# Designing a minibinder against a bacterial NIPSNAP protein

A tryptophan sits on one helix of this target, a bacterial NIPSNAP domain-containing protein, offering its broad ring to a binder. The rest of the site mixes hydrophobic and charged side chains across helices, strands and loops.

The target sequence: MITVVRTFDVQHGKLQEAIAWATKMAAYQKETGSPSQPSVVRNINGAIDQLYYVVNWESLAIWEEWIKKGRQDPQLQQLLAERDTVFVAETVNLYETVG

The starting design, an 87-residue minibinder: HDLEEILARFAGDVVLVTPDELEELYRASEAVAALAEAQGDPNAERLRRFVERIREELEYLRARGPELPVYFSFAALYRYYLRLKAQ

Predicted structure:
Amino acid sequence: MITVVRTFDVQHGKLQEAIAWATKMAAYQKETGSPSQPSVVRNINGAIDQLYYVVNWESLAIWEEWIKKGRQDPQLQQLLAERDTVFVAETVNLYETVG
Amino acid sequence: HDLEEILARFAGDVVLVTPDELEELYRASEAVAALAEAQGDPNAERLRRFVERIREELEYLRARGPELPVYFSFAALYRYYLRLKAQ
């Protein structure tokens, strides 16, 4: 099992807009047949506002196919364009379940 | 290489990068952070933290090699750079 964590750095003053975007993104993912439910969490004790978008995938190959399919979906591409208005940066980390 | 060209080349959502490509992107991200600092942009510190995260990942990859493919997303950074440049 692979956990993909996207860490978003929220633009100054745009936390509510960023949360709204992440909620729409999670709904899109549920509606389009994602094999697992996204979790959206925020950093509440760190130095900066960050959102974490967490999705568990049965395998890396399954996640990579979902990403590939998304490149062909105009609805996703529109959502990603909206993402770029509320964040300054994004990190992607892949975790393997070991326990 | 031209900062804008490098960022645009990797501006897709979640792209696979090699360590050499990540080093180019690290240098480009550093330049974007420096531009934001020079303009007094309120997001400069956030950009610096992102640059530091890239540097740490690059050091790990150079020292130990990747155990899984290396993925990044630079789309937001590229769009933010275009905004800074236009000011």

All structures here were predicted, and every change in binding came from a computational assessment of them rather than from measurement. Each variant was built on the current lead, the best design up to that point, and compared with it.

## 1. Arg79→Lys

Arg79→Lys, in the binder's fourth helix, left predicted binding about the same. The arginine had rested against the target's Asp84, and lysine did likewise while adding a salt bridge. Either positive side chain seemed to suit this acidic neighbor, and the starting design remained the current lead.

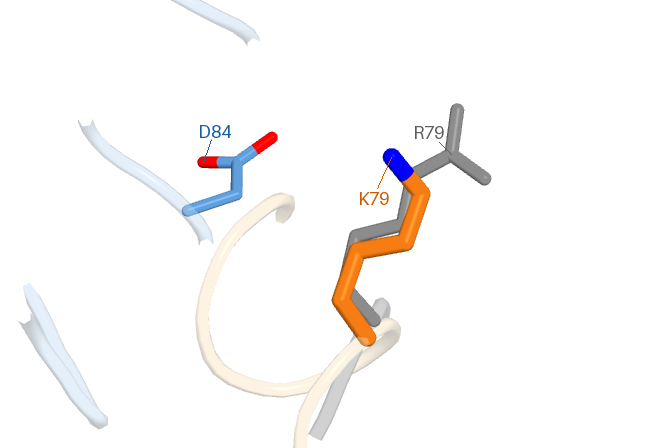
Arg79→Lys, with the old side chain in gray, the new one in orange and the target's Asp84 in blue. The close-ups each come from a single predicted structure, whose polar contacts are dashed; the text counts only contacts that most of the models share.

## 2. Val14→Trp

The loop replacement Val14→Trp was predicted to weaken binding and was dropped. Valine had touched the target's Trp63 and made a backbone hydrogen bond to its Arg71. Tryptophan spread across target residues including Arg6, Trp63, Trp66 and Ile67, but that bond disappeared, as did the salt bridge from binder Asp13 to target Arg6 and hydrogen bonds from the fourth helix. The large ring may have pushed the binder out of position.

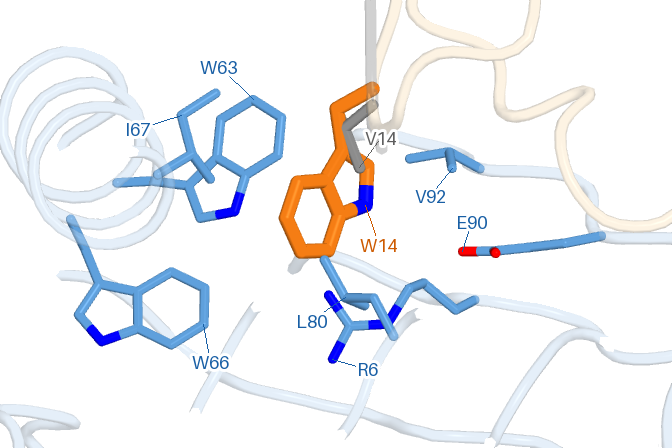
Val14→Trp among the target's Arg6, Trp63, Trp66 and Ile67.

## 3. Phe50→Ile

A large predicted loss followed Phe50→Ile in the third helix, so phenylalanine stayed. Its ring had lain against the target's Ala89, whereas isoleucine also reached Asp9 and Val88. These contacts do not explain the loss, though a flat ring may cover a small alanine better than a branched chain can.

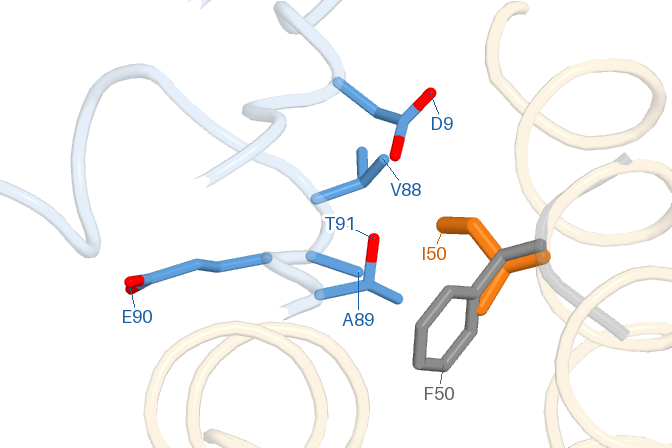
Phe50→Ile beside the target's Asp9, Val88 and Ala89.

## 4. Arg46→His + Ser73→Tyr + Leu77→Met

The variant Arg46→His + Ser73→Tyr + Leu77→Met was predicted to bind far more weakly and was discarded. In the third helix, histidine kept arginine's hydrogen bond to the target's Val10 backbone but traded contact with His12 for Asp49. In a loop, tyrosine gave up serine's hydrogen bond to target Glu90 and leaned on Thr91.

In the fourth helix, methionine only grazed target Val88, and leucine's backbone-to-backbone hydrogen bond with that residue was gone. The missing bonds are plausible causes, but no single replacement can be blamed.

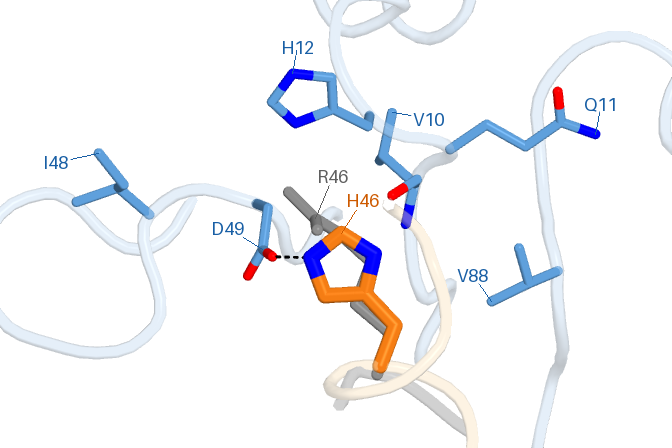
Arg46→His near the target's Val10, His12 and Asp49.

## 5. Asp13→Glu + Arg46→Ser + Glu57→Lys

Together, Asp13→Glu + Arg46→Ser + Glu57→Lys made little difference to predicted binding and were not kept. At loop position 13, glutamate preserved aspartate's charge and its salt bridges to the target's Arg6 and Arg83. In the third helix, serine lost arginine's hold on target Val10 and His12, while lysine turned a faint contact with target Asn93 into a hydrogen bond. These effects may have canceled out.

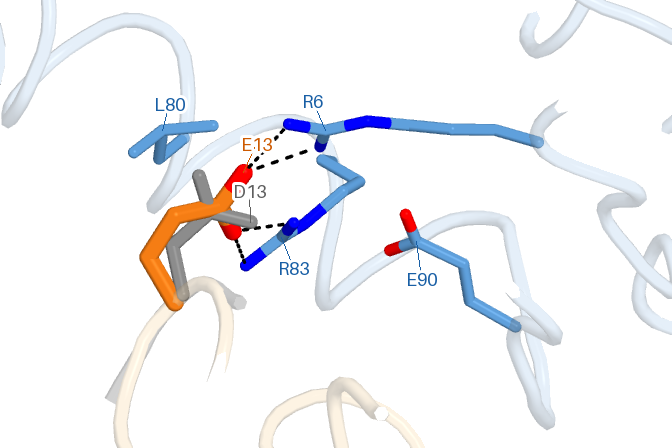
Asp13→Glu with the target's Arg6, Leu80, Arg83 and Glu90.

## 6. Tyr71→Val

Tyr71→Val, in a binder loop, was predicted to impair binding severely, and tyrosine was retained. It had contacted the target's Trp63, Glu64, Val92 and Leu94 and hydrogen-bonded to Glu64. Valine reached only the strand residues Val92 and Leu94, and binder Pro69 left target Leu60. A side chain this short apparently could not bridge to the target's helix.

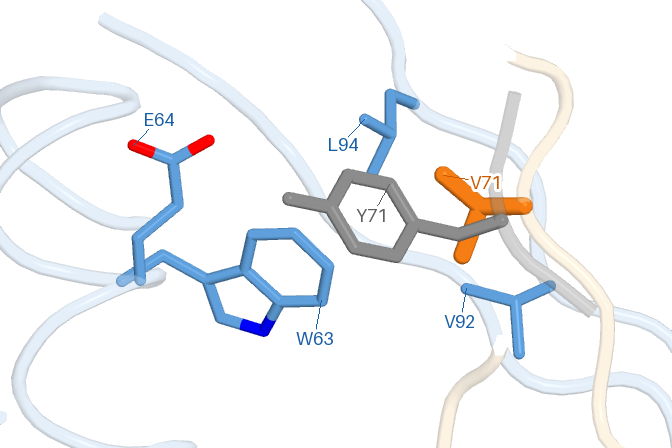
Tyr71→Val with the target's Trp63, Glu64, Val92 and Leu94.

## 7. Leu77→Tyr

Predicted binding held steady with Leu77→Tyr in the fourth helix, leaving the current lead in place. Both residues made the backbone-to-backbone hydrogen bond with the target's Val88. Such a bond uses no side-chain atoms, which probably explains the tolerance.

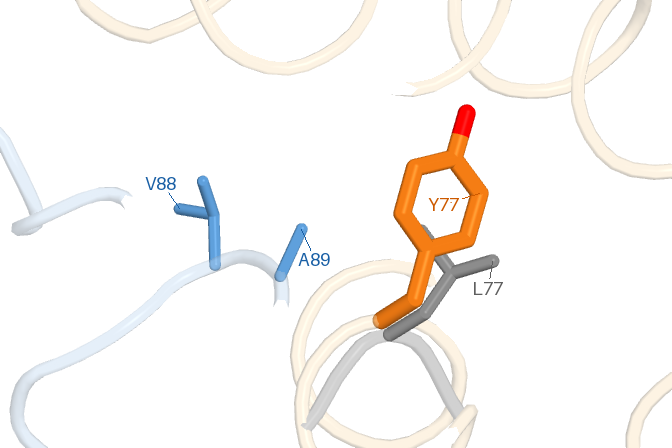
Leu77→Tyr next to the target's Val88 and Ala89.

## 8. Arg53→Met

Arg53→Met, in the third helix, brought a predicted loss and was set aside. Arginine had formed a salt bridge with Asp9 on a target strand, while methionine settled against target Thr91. Methionine is also long and flexible, so the missing positive charge is the likely cause.

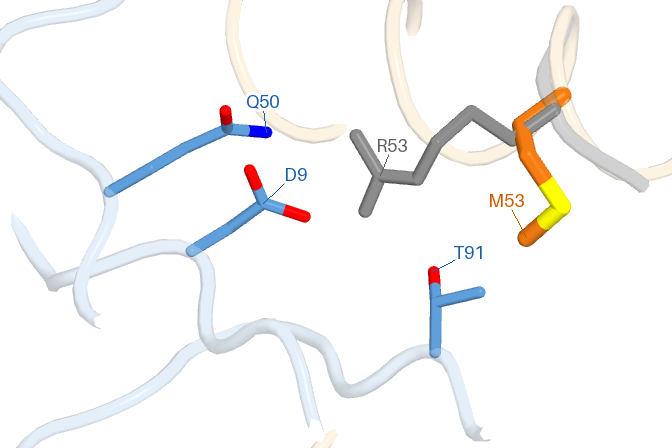
Arg53→Met near the target's Asp9, Gln50 and Thr91.

## 9. Asp13→Trp + Val14→Met + Leu47→Tyr

Asp13→Trp + Val14→Met + Leu47→Tyr was predicted to weaken binding greatly and went no further. The original loop residues had engaged the target's Arg6, Arg83 and Trp63, and the third-helix leucine its Val88. The variant could not be placed reliably on the target, so its contacts are unknown. Lost charge and added bulk are both possible causes.

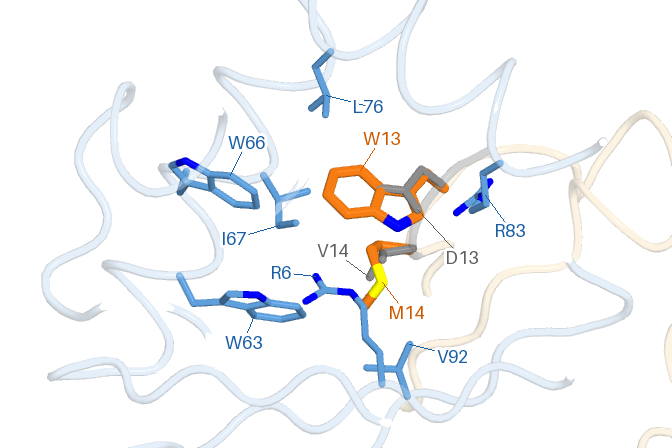
Asp13→Trp + Val14→Met with the target's Arg6, Trp63, Ile67 and Arg83.

## 10. Phe72→Gln

The loop replacement Phe72→Gln was predicted to improve binding, and this variant became the current lead. Phenylalanine had scarcely reached the target's Val92. Glutamine lay along Thr91 and Val92 and hydrogen-bonded to the latter's backbone. An amide can pair with a strand's exposed backbone groups as a phenyl ring cannot, which probably accounts for the gain.

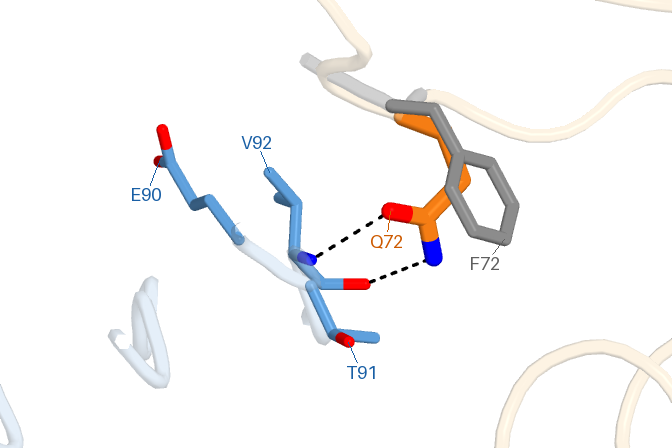
Phe72→Gln alongside the target's Glu90, Thr91 and Val92.

## 11. Asn43→Tyr

With Asn43→Tyr in the third helix, the binder was predicted to bind much more weakly, so asparagine stayed. Tyrosine preserved the contacts with target Gln11 and Val88 and the hydrogen bond to the His12 backbone, and it also pressed against His12. However, binder Pro42 and Arg46 lost their packing against that histidine, and binder Leu47 left Val88. The ring seems to have crowded out its neighbors.

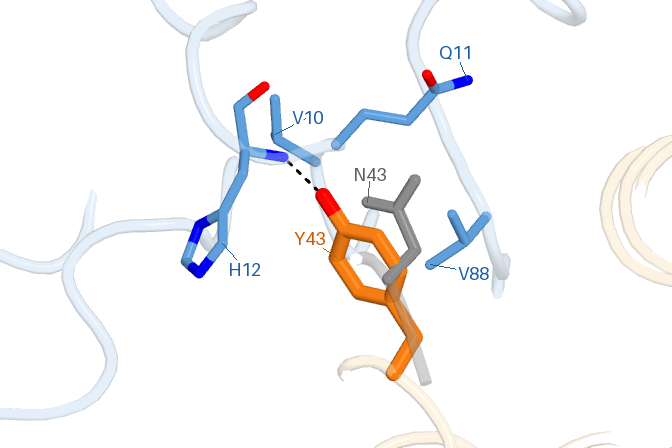
Asn43→Tyr beside the target's Gln11, His12 and Val88.

## 12. Asp13→Tyr

Asp13→Tyr was predicted to impair binding and was not adopted. The binder's loop exchanged its salt bridges to the target's Arg6 and Arg83 for wider packing against Arg6, Ile67, Leu76 and Leu80. Between these arginines, a negative charge appeared to be worth more than extra surface, even with the target's acidic Glu90 nearby.

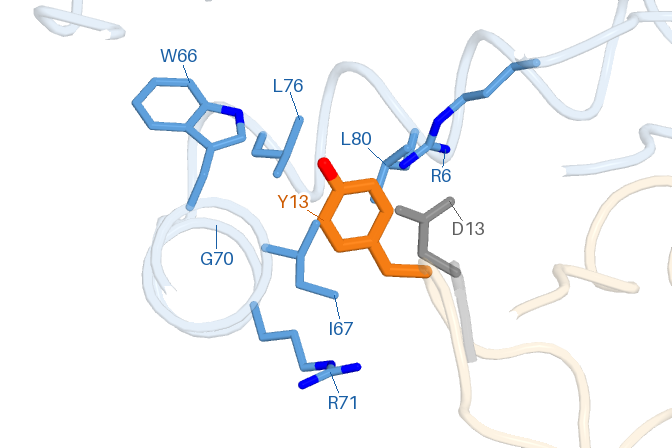
Asp13→Tyr among the target's Arg6, Ile67, Leu76 and Leu80.

## 13. Pro42→Leu + Glu57→Gln + Ala76→Pro

Pro42→Leu + Glu57→Gln + Ala76→Pro brought a predicted gain, and all three joined Gln72 in the current lead. At loop position 42, leucine touched target His12 as proline had. In the third helix, glutamine brushed target Val92 and Asn93, where glutamate had made no lasting contact.

In the fourth helix, proline kept alanine's contact with target Ala89 and added Arg83 and Phe87. Its compact ring may have filled that space better, but the gain can only be assigned to the combination.

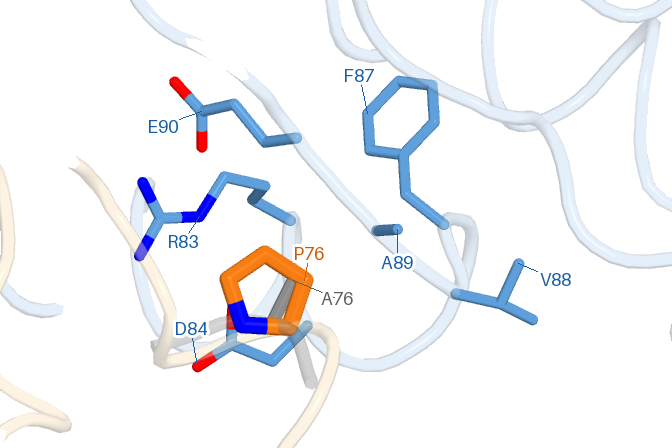
Ala76→Pro with the target's Arg83, Phe87 and Ala89.

## 14. Val14→Leu + Leu42→Asn + Tyr71→Phe

Val14→Leu + Leu42→Asn + Tyr71→Phe, all in binder loops, left predicted binding essentially unchanged and were not carried forward. Leucine added the target's Arg6 and Val92 to valine's contacts, and asparagine added a hydrogen bond to target His12. Phenylalanine stayed against target Trp63 and Glu64 but, lacking tyrosine's hydroxyl, lost the hydrogen bond to Glu64. Binder Ser73 also lost hydrogen bonds, so gains and losses may have balanced.

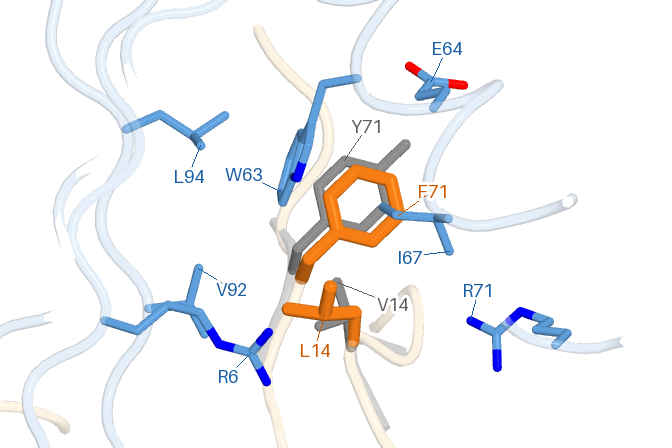
Val14→Leu + Tyr71→Phe around the target's Arg6, Trp63, Glu64 and Ile67.

## 15. Val14→Leu

On its own, Val14→Leu was predicted to strengthen binding, and it entered the current lead. Leucine retained valine's contacts with the target's Trp63 and Ile67 and extended to Arg6 and Val92. Unlike tryptophan, it also kept the backbone hydrogen bond to target Arg71, suggesting that it filled the space without displacing the loop.

By implication, Leu42→Asn + Tyr71→Phe had offset this benefit in the previous variant, although their separate shares are unknown.

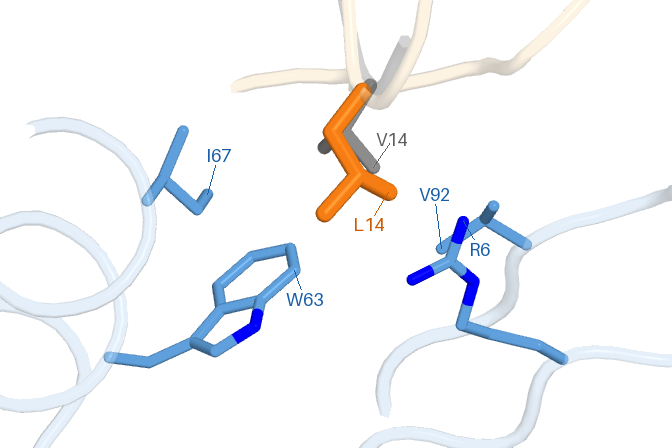
Val14→Leu among the target's Arg6, Trp63, Ile67 and Val92.

## 16. Ser73→Asn + Leu77→Phe + Arg83→Tyr

The combination Ser73→Asn + Leu77→Phe + Arg83→Tyr gave a predicted loss and was dropped. Asparagine added a hydrogen bond to serine's contact with target Glu90, and phenylalanine kept the backbone bond to target Val88. The binder's Arg83, in the fourth helix, had hydrogen-bonded to the target's Gln11 and Asp84 backbone, whereas tyrosine found no stable partner. Binder Pro76 lost packing too. That helix may have loosened, though the responsible replacement was not isolated.

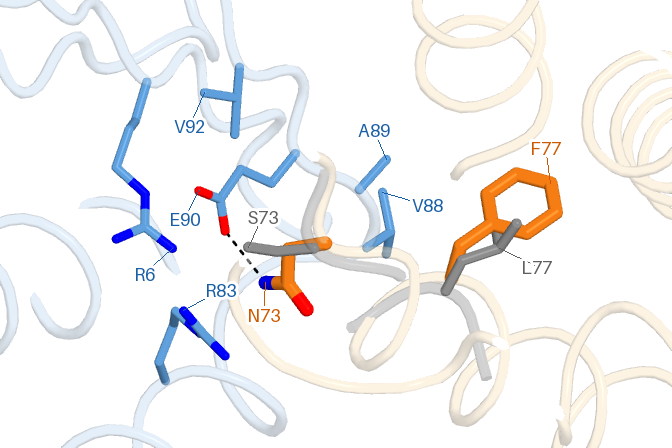
Ser73→Asn + Leu77→Phe near the target's Val88, Ala89 and Glu90.

## The final design

The best design overall was variant 15, carrying Val14→Leu + Pro42→Leu + Glu57→Gln + Phe72→Gln + Ala76→Pro. It was predicted to bind far more tightly than the starting design, with a confidently modelled interface.

Its sequence: HDLEEILARFAGDLVLVTPDELEELYRASEAVAALAEAQGDLNAERLRRFVERIREQLEYLRARGPELPVYQSFAPLYRYYLRLKAQ

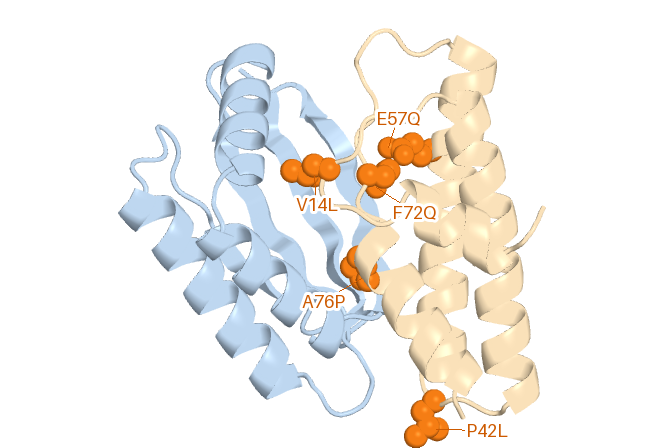
The whole final complex, with the target in pale blue, the binder in pale orange and side chains that differ from the start as orange spheres.

## What this target wants from a binder

Around the target's Trp63, the predictions favor a medium-sized hydrophobic side chain at binder position 14, with leucine the best tried, and an aromatic one at 71, where tyrosine also bonds to target Glu64. They favor complementary charges as well: an acid at binder position 13 for the target's Arg6 and Arg83, and arginine at 53 for its Asp9.

Along the target's strands, the modelled preference is for glutamine at binder position 72, bonding to the Val92 backbone, and phenylalanine at 50, covering Ala89. Binder position 77 seems to contribute through its backbone and accepted either leucine or tyrosine. The binder's Leu42, Gln57 and Pro76 are supported only as a set.

The predictions argue against bulky rings at binder positions 13, 14 and 43, small branched residues at 50 and 71, and removing the charge at 13 or 53. Broader contact did not reliably improve predicted binding, particularly when it cost an existing salt bridge or backbone hydrogen bond.